Researcher: The target is a helix-turn-helix transcriptional regulator from an unclassified Mesorhizobium, and the sequence may be just one domain of it.

Target sequence: MSAQSVAQQLGLSVRYVHDLLQETGMSFSERVLELRLQSAHRMLSHKHSDMRVSDIALTSGFSDVSYFNRCFRRRFGYTPTSAR

Starting antibody Fv, heavy chain (H:) and light chain (L:), each numbered sequentially: VH: QVQLVQSGAEVKKPGSSVKVSCKASGGSLLYHKVSWVRQAPGQGLEWMGWIMMINGPTNYAQKFQGRVIITADESSNTAYMELNSLKSEDTAVYYCAKMESVYDSPESPDFVFVLDIWGQGTMVTVSS VL: DIVLTQTPLSLPVSLGDQASISCRSSQSLVNSDGITGLHWYLQKPGQSPKLLIYKASSRFSGVPDRFSGSGSGTDFTLKISRVEAEDLGVYFCSQGLPDPPMTFGAGTKLELK

This is the structural model for those sequences.
């Protein structure tokens, strides 16, 4: 899985994804889920957002909303709905 | 390159409080937790607590519960640690550190925390 | 709280020696998906700690390949194949499992004979 493909999935610039990966000093595969979850949290926190949680999950690169909800809660300690 | 810059050294009297700042530059801390870790002279490292920068949830080590307050200012990309009711044994260097979540793969939802970037440390001396 | 016990506490070496540092945990550091939450930091004199090895054996970016980590469960080892002057300082193991508190070993001082 390349930085270019992840950037496309997440709606991020390739340069932004490269910058984040270089700053962490860790492998790309260890960081992909974090990038997806941060992207989702950003969308959930956006003022006046009317996107459904399921749509945010798909836009953030998750194919399974139940898996997204589990990952999000495990990472942030609250549900996607509560992050609004 | 994210960097954490802490406020300067402080000399305090017993019973007073200290508030140490930790400002990030070169990247956002918004979706990260920031830990505070202290090191008494010649001693090891002691975790004090963390804050999730967004929305401000905190967790404090039991030893410091009731004396430590960790806060965040999202707009300035800055975390703060306040330690109250200072005692001579609180003399230490206080570090902030960025908590990074590390996974094995995109399909493995469990993670561990590392402290990948540390501030330069703030010496706090408590003397009568 | 998870207790990490480092041995030795002081490790005198000559430059070019191999060095080995042990960290033993009071509980398993392997999470439910098999991820290991044991990390190594180096604190050089007058500096803040820096991440060296994470997840028991993964080198952080920029860390020379003379550093290697190994172990699983409760017993972990950091090895330096050929000690250089820049490697001197205090090595801490740490556990970063998701449940607080985060804990550290007491440190191992790597110093010249």
């Amino acid at each position: 899985m390349s930085a270019q493909s992840v950037a496309q999935q997440l709606g991020l610039s390739v340069r932004y994804v490269h910058d984040l990966l270089q700053e962490t000093g860790m492998s790309f595969s260890e960081r992909v889920l974090e990038l997806r979850l941060q992207s989702a949290h950003r969308m959930l926190s956006h003022k006046h957002s009317d996107m459904r949680v399921s749509d945010i999950a798909l836009t953030s690169g998750f194919s399974d909303v139940s898996y997204f909800n589990r990952c999000f809660r495990r990472r942030f300690g609250y549900t996607p709905t509560s992050a609004r | 390159q994210v960097q954490l810059v802490q406020s300067g050294a402080e000399v305090k009297k017993p019973g007073s409080s200290v508030k140490v700042s930790c400002k990030a530059s070169g990247g956002s801390l918004l979706y990260h937790k920031v830990s505070w870790v202290r090191q008494a002279p010649g001693q090891g490292l002691e975790w004090m607590g963390w804050i999730m920068m967004i929305n401000g949830p905190t967790n404090y080590a039991q030893k410091f519960q009731g004396r430590v307050i960790i806060t965040a200012d999202e707009s300035s990309n800055t975390a703060y640690m306040e330690l109250n009711s200072l005692k001579s044994e609180d003399t230490a260097v206080y570090y902030c550190a960025k908590m990074e979540s590390v996974y094995d793969s995109p399909e493995s939802p469990d993670f561990v925390f590392v402290l990948d970037i540390w501030g330069q440390g703030t010496m706090v001396t408590v003397s009568s | 709280d998870i207790v990490l016990t480092q041995t030795p506490l002081s490790l005198p070496v000559s430059l070019g020696d191999q060095a080995s540092i042990s960290c033993r945990s009071s509980q398993s550091l392997v999470n439910s998906d098999g991820i290991t939450g044991l990390h190594w930091y180096l604190q050089k004199p007058g500096q803040s700690p820096k991440l060296l090895i994470y997840k028991a054996s993964s080198r952080f970016s920029g860390v020379p390949d003379r550093f290697s980590g190994s172990g699983s469960g409760t017993d972990f080892t950091l090895k330096i194949s050929r000690v250089e002057a820049e490697d001197l300082g205090v090595y801490f193991c740490s556990q970063g499992l998701p449940d607080p508190p985060m804990t550290f070993g007491a440190g191992t001082k790597l110093e010249l004979k």

The structures and binding effects discussed here are all computed from models, and no experiment has tested them. The starting design is the first parent. Suppose S to N at position L:58 and D to E at position L:99 were present together. Would this binder be predicted to become a poorer binder of the target?

Modeller: No, a better one is predicted, by a plain margin, so both swaps carry forward into the parent. L:S58 sits in CDR-L2 and only grazes the target's E30, and L:N58 does the same. L:D99, in CDR-L3, has no steady contact with the target, and neither does L:E99. Both swaps are chemically mild: one polar residue replaces another, and one acid replaces a slightly shorter one. The contacts don't explain the gain, and since the swaps come together, neither can claim it.

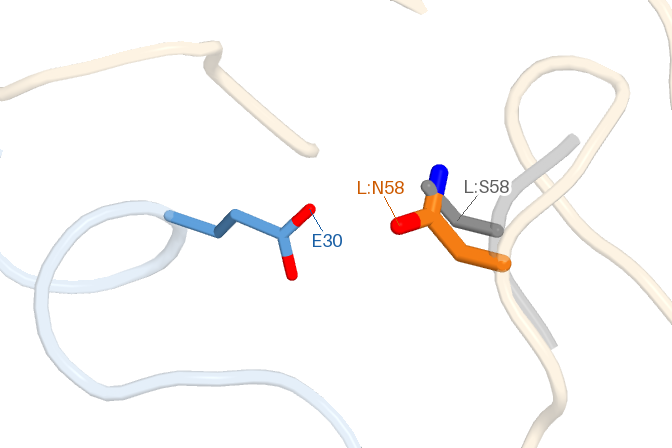
L:S58N beside target residue E30, with the old side chain in gray, the new one in orange and the target's residues in blue. Throughout, dashed lines are the polar contacts of just the one model drawn; a bond that most other predictions lack is treated as absent in the text.

Researcher: Now CDR-H3. Does the double variant with E to L at position H:100 and V to R at position H:102 compromise predicted binding relative to the parent?

Modeller: Yes, it compromises it, and the predicted loss is large. The parent stays as it is. In the parent, H:E100 forms a salt bridge with the target's R31 and packs against M26 and R31, although it also sits near the like-charged E34. H:V102 packs on M26 and E30. With both swaps in, the model can't place the complex reliably, so the new side chains have no contacts worth reading. Leucine has no charge to offer R31, which probably hurts, but this variant can't separate that from the effect of the arginine at H:102.

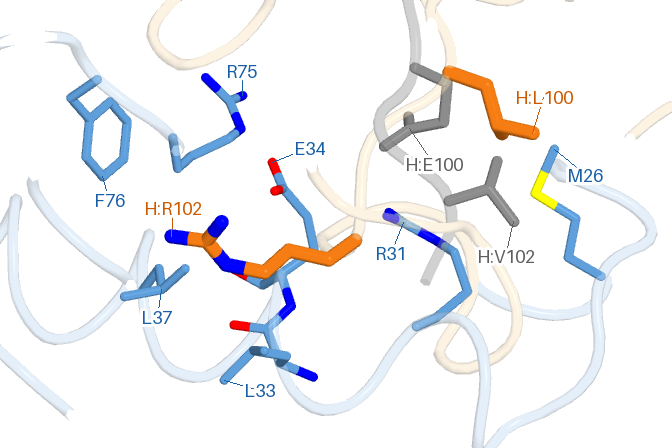
H:V102R and H:E100L laid onto the earlier design's pose, near target residues M26, R31, L33, E34, L37, R75 and F76.

Researcher: Does S to R at position H:105, also in CDR-H3, cost us anything in predicted binding to the target?

Modeller: Yes, much of the predicted binding is lost, and the parent is unchanged. H:S105 is a small residue that lightly brushes the target's S29 and L33. Once arginine replaces it, no dependable pose comes back. The likely problem is bulk: a long side chain has to go where a very small one sat close to the target.

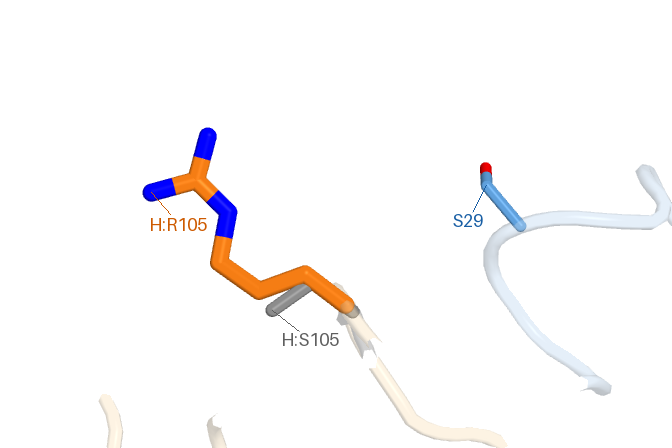
H:S105R beside target residue S29.

Researcher: What is the net effect on predicted binding when the parent is altered to give the F to S variant at position L:60?

Modeller: A net loss, and a large one, so the parent keeps its phenylalanine. L:F60 belongs to CDR-L2 and packs on T24, G25 and M26 of the target. The serine variant has no trustworthy pose, so its own contacts are unknown. Serine is small and polar, and it can't cover the surface that the aromatic ring covers. Losing that greasy contact is the probable reason.

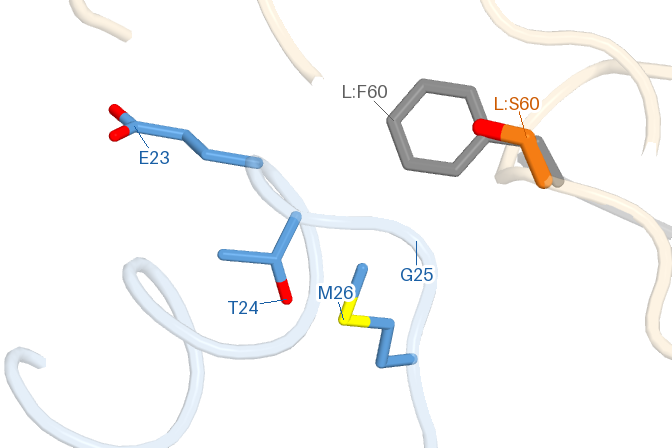
L:F60S laid onto the earlier design's pose, near target residues E23, T24, G25 and M26.

Researcher: Suppose Y to W at position H:103 were present. Would this binder be expected to become a poorer binder of the target?

Modeller: Yes, a much poorer one by prediction, and the swap is dropped. H:Y103 is in CDR-H3. Its side chain packs on the target's L33 and E34, while its backbone hydrogen-bonds with the backbone of E30. Tryptophan is aromatic too, yet the model loses its grip on how the complex fits together. Perhaps the larger ring system doesn't fit where tyrosine does; being aromatic is evidently not enough in this prediction.

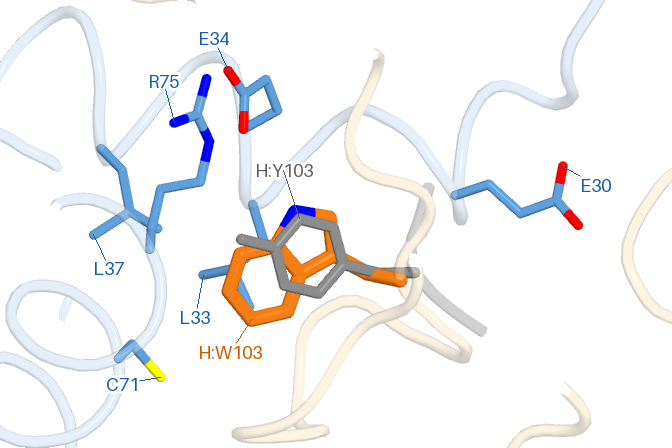
H:Y103W near target residues E30, L33, E34, L37, C71 and R75.

Researcher: Does combining Y to Q at position H:31 with D to E at position H:116 compromise predicted binding relative to the parent?

Modeller: Yes, severely, according to the prediction, and neither swap is kept. H:Y31, in CDR-H1, packs on Q38, H41 and R42 of the target, and its backbone hydrogen-bonds to R75. H:D116, near the end of CDR-H3, only skims T24. The variant yields no pose to rely on. Glutamine lacks the broad aromatic face of tyrosine, whereas D to E keeps the charge and adds only a little length. That makes the H:31 swap the likelier culprit, but the pair was changed together, so this stays a suspicion.

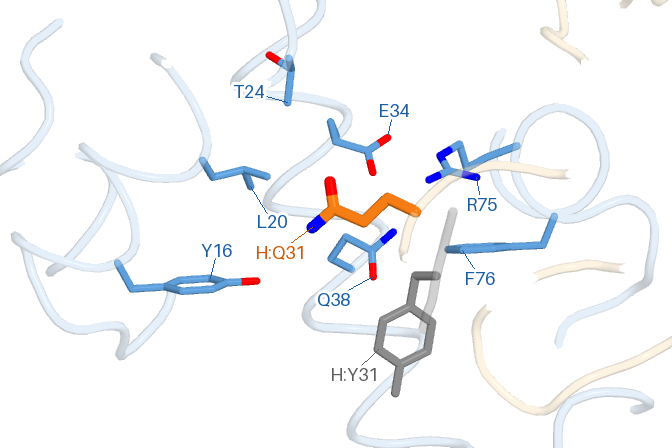
H:Y31Q near target residues Y16, L20, T24, E34, Q38, R75 and F76.

Researcher: Back to H:105. Does S to Q there cost us anything in predicted binding?

Modeller: Yes, a large predicted loss again, with the parent still holding serine. That serine makes only light contact with the target's S29 and L33, and glutamine leaves the model without a settled arrangement. Glutamine carries no charge, so charge alone can't account for the trouble at this position. Size remains the simpler inference, since arginine and glutamine are both much larger than serine.

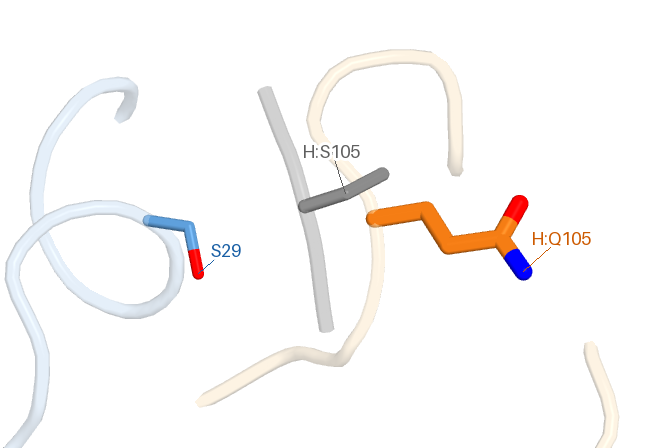
H:S105Q laid onto the earlier design's pose, beside target residue S29.

Researcher: And a smaller step at the same place: what is the net effect on predicted binding when the parent is altered to give the S to T variant at position H:105?

Modeller: A net loss, plain but not as large as with arginine or glutamine. The parent stands. This time the pose survives. H:T105 still grazes the target's S29, but the light touch on L33 is gone. Threonine keeps serine's hydroxyl and adds just one methyl group, so even modest extra bulk seems unwelcome here.

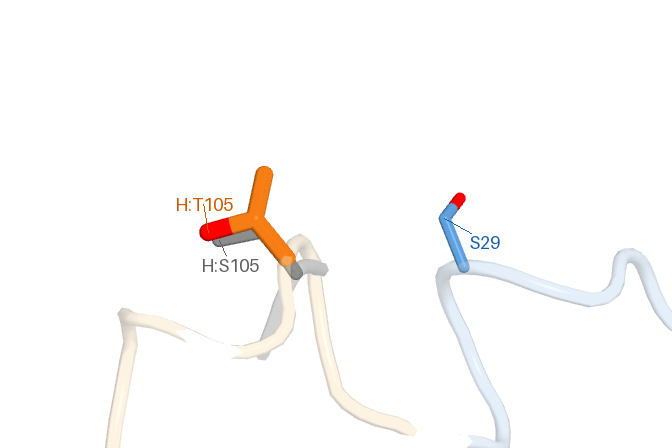
H:S105T beside target residue S29.

Researcher: Suppose Y to R at position H:31 were present, with nothing else changed. Would this binder be predicted to become a poorer binder?

Modeller: Yes, far poorer, and the parent keeps H:Y31. The swap gives up the tyrosine that packs on the target's Q38, H41 and R42, and no reliable pose replaces the old one. Here the loss belongs to position 31 alone. Arginine and glutamine both lack an aromatic ring, so losing that ring is an explanation that fits both variants. Arginine also brings a positive charge close to the target's R42 and R75, which may add to the harm.

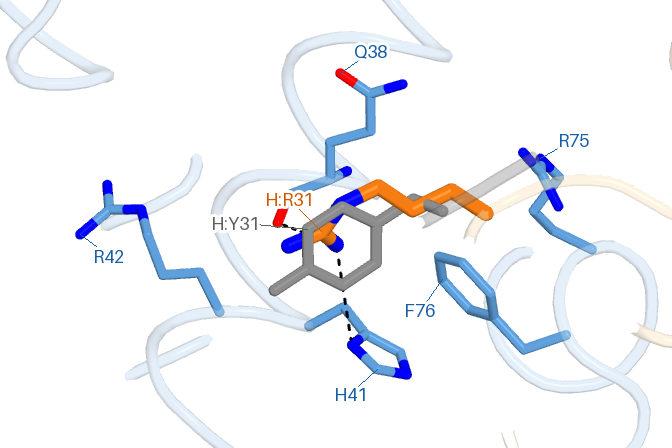
H:Y31R near target residues Q38, H41, R42, R75 and F76.

Researcher: Does Y to L at position H:103 compromise predicted binding relative to the parent?

Modeller: Yes, the predicted loss is large, and the swap isn't carried forward. The parent's tyrosine packs on the target's L33 and E34 and pairs through its backbone with E30. Leucine can still offer a greasy surface, but it is smaller and has no ring, and the predicted complex loses its definition. Tryptophan is larger and leucine smaller, and both fail in the model, so the site appears matched to tyrosine itself.

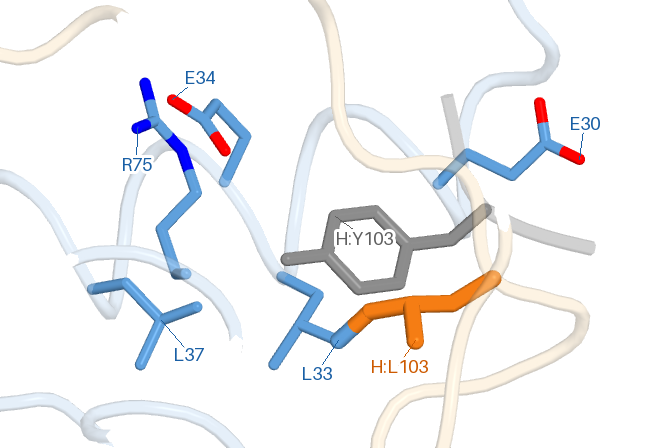
H:Y103L near target residues E30, L33, E34, L37 and R75.

Researcher: Does S to K at position H:108 cost us anything in predicted binding to the target?

Modeller: No cost; a large gain is predicted, and H:K108 joins the parent. The residue sits in CDR-H3, and its backbone hydrogen-bonds to the target's Y67 both before and after. The lysine side chain itself shows no new contact. The changes are elsewhere: the backbone of H:D104 now hydrogen-bonds to S29, H:D110 packs on R74, and the side chain of L:S61 reaches the backbone of Q22. In exchange, L:F60 and L:S61 stop packing on G25. A small resettling of the interface may be behind the gain, but the contacts don't show how lysine would cause it.

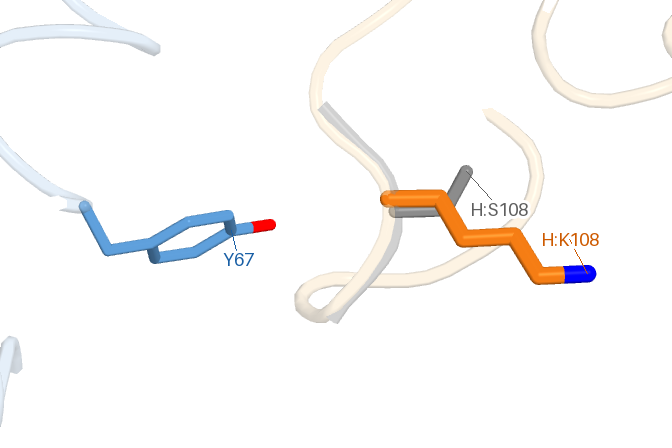
H:S108K beside target residue Y67.

Researcher: With lysine now in the parent, what is the net effect on predicted binding of the V to I variant at position H:114?

Modeller: A net loss, of plain size, so valine stays. H:V114, in CDR-H3, barely meets the target's M26, and the longer isoleucine does pack on it. L:P98 also gains packing on R74. Against that, the H:D104 backbone bond to S29 disappears, along with packing of H:P106 on M1 and of H:P109 on R74. The extra bulk may push the loop slightly out of place, so a better local contact comes with a poorer whole.

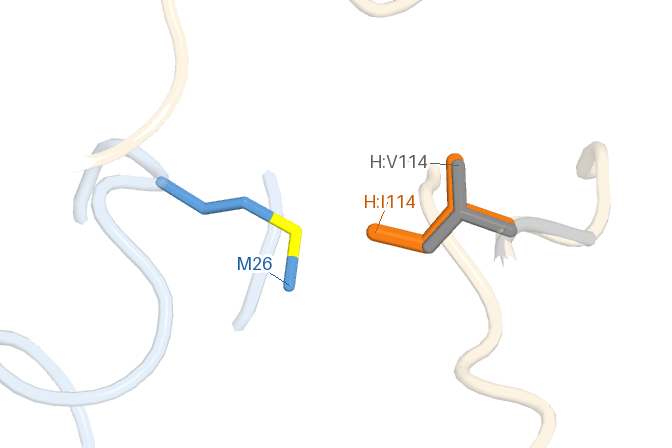
H:V114I beside target residue M26.

Researcher: Suppose D to T at position H:104 were present. Would this binder be expected to become a poorer binder of the target?

Modeller: Yes, much poorer by prediction, and the parent keeps its aspartate. The backbone of H:D104 hydrogen-bonds to the target's S29. H:T104 merely brushes S29 and E30. H:E100 picks up packing on M26, but L:S61 loses its backbone pairing with T24. Because the lost bond at 104 is made by the backbone, the side chain probably matters indirectly, through how the loop settles.

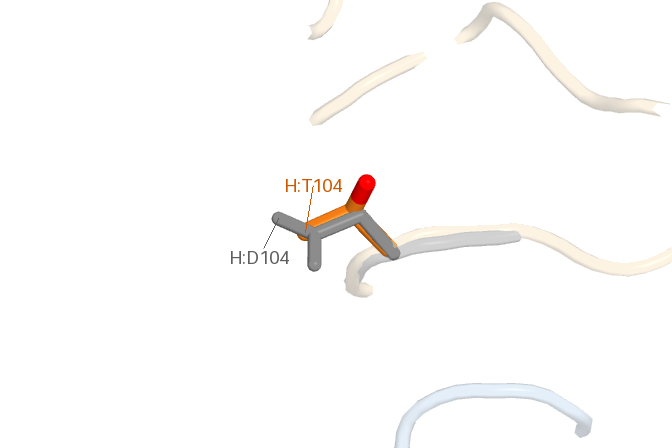
H:D104T, with no target residue close enough to be drawn.

Researcher: Does D to K at position H:104 compromise predicted binding too, relative to the same parent?

Modeller: Yes, it compromises it, though less than threonine does, and the parent is unchanged. The backbone bond to S29 goes again, leaving H:K104 with a slight touch on that residue. H:E100 again gains packing on M26. H:P106 lets go of M1, and L:S61 loses both its pairing with T24 and its packing there. Both variants remove aspartate's negative charge, which may help hold the loop's shape. The contacts don't explain why lysine fares better than threonine.

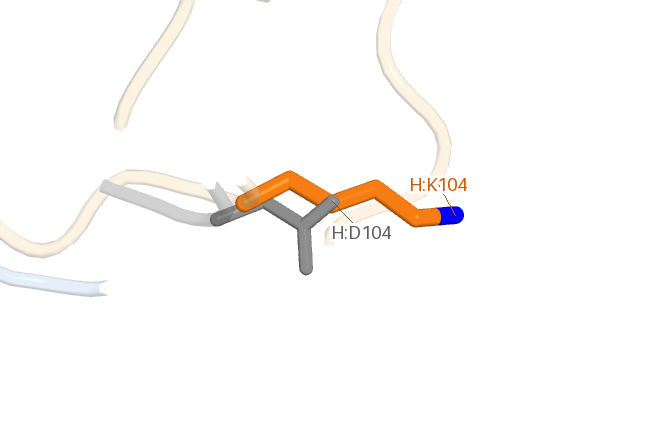
H:D104K, with no target residue close enough to be drawn.

Researcher: Does F to E at position H:113 cost us anything in predicted binding?

Modeller: No cost; predicted binding improves by a plain margin, and H:E113 enters the parent. Neither phenylalanine nor glutamate at this CDR-H3 position makes steady contact with the target. The visible change is in the light chain: L:E99 now forms a salt bridge with the target's R74, and L:P98 packs on it. H:P109 and H:D110 give up their packing on R74, though H:D110 keeps its salt bridge. The new pairing of opposite charges plausibly helps, but how the swap at 113 brings it about isn't clear.

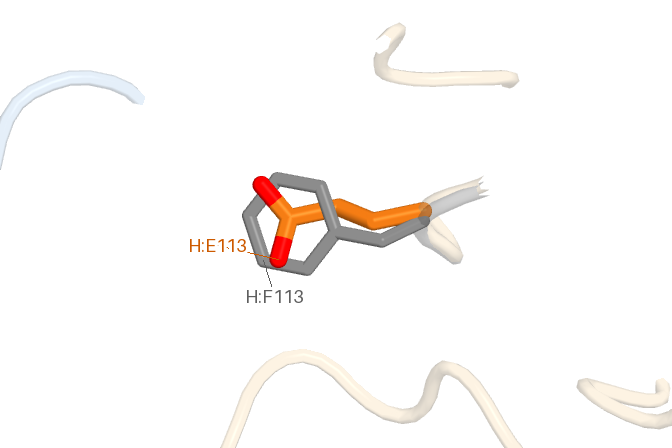
H:F113E, with no target residue close enough to be drawn.

Researcher: So which design is the overall best?

Modeller: The last parent, which carries L:N58, L:E99, H:K108 and H:E113. It is predicted to bind far better than the starting design.

Final design, heavy and light chains: VH: QVQLVQSGAEVKKPGSSVKVSCKASGGSLLYHKVSWVRQAPGQGLEWMGWIMMINGPTNYAQKFQGRVIITADESSNTAYMELNSLKSEDTAVYYCAKMESVYDSPEKPDFVEVLDIWGQGTMVTVSS VL: DIVLTQTPLSLPVSLGDQASISCRSSQSLVNSDGITGLHWYLQKPGQSPKLLIYKASNRFSGVPDRFSGSGSGTDFTLKISRVEAEDLGVYFCSQGLPEPPMTFGAGTKLELK

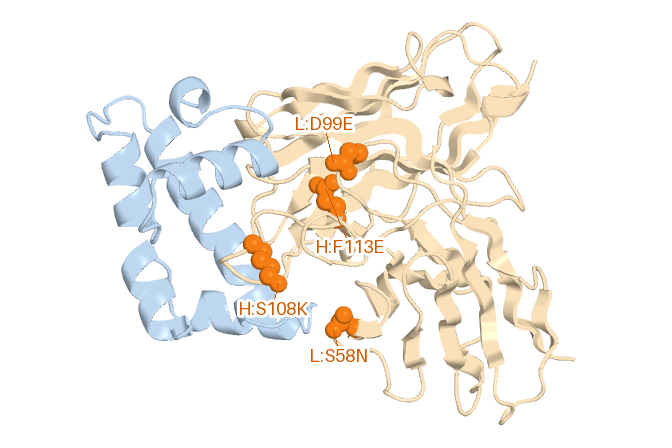
The whole final complex, with the target in pale blue, the binder in pale orange and the side chains that differ from the start as orange spheres.

Researcher: What, then, does this target want from a binder?

Modeller: The predictions favor a CDR-H3 that does most of the work, supported by CDR-H1 and CDR-L2. At H:103 they favor tyrosine, against L33 and E34 of the target; larger tryptophan and smaller leucine both fare far worse. At H:31 they favor an aromatic residue over Q38, H41 and R42, and arginine alone is enough to undo it. At L:60, phenylalanine over T24 is favored over serine.

H:105 should stay small, because every larger residue tried there is predicted to hurt, even threonine. H:104 should stay aspartate, since threonine and lysine both lose the backbone bond to S29. At H:114, valine is favored over isoleucine, despite isoleucine's better contact with M26.

Charge should complement the target. In the final model, acids at H:110 and L:99 meet R74, H:E100 meets R31, and L:K55 meets E30. Keeping H:E100 and H:V102 looks prudent, although they were only changed together. Lysine at H:108 and glutamate at H:113 are favored as well, for reasons the contacts only partly reveal. What to avoid is extra bulk where the loop sits close, and the loss of an aromatic ring that covers the target.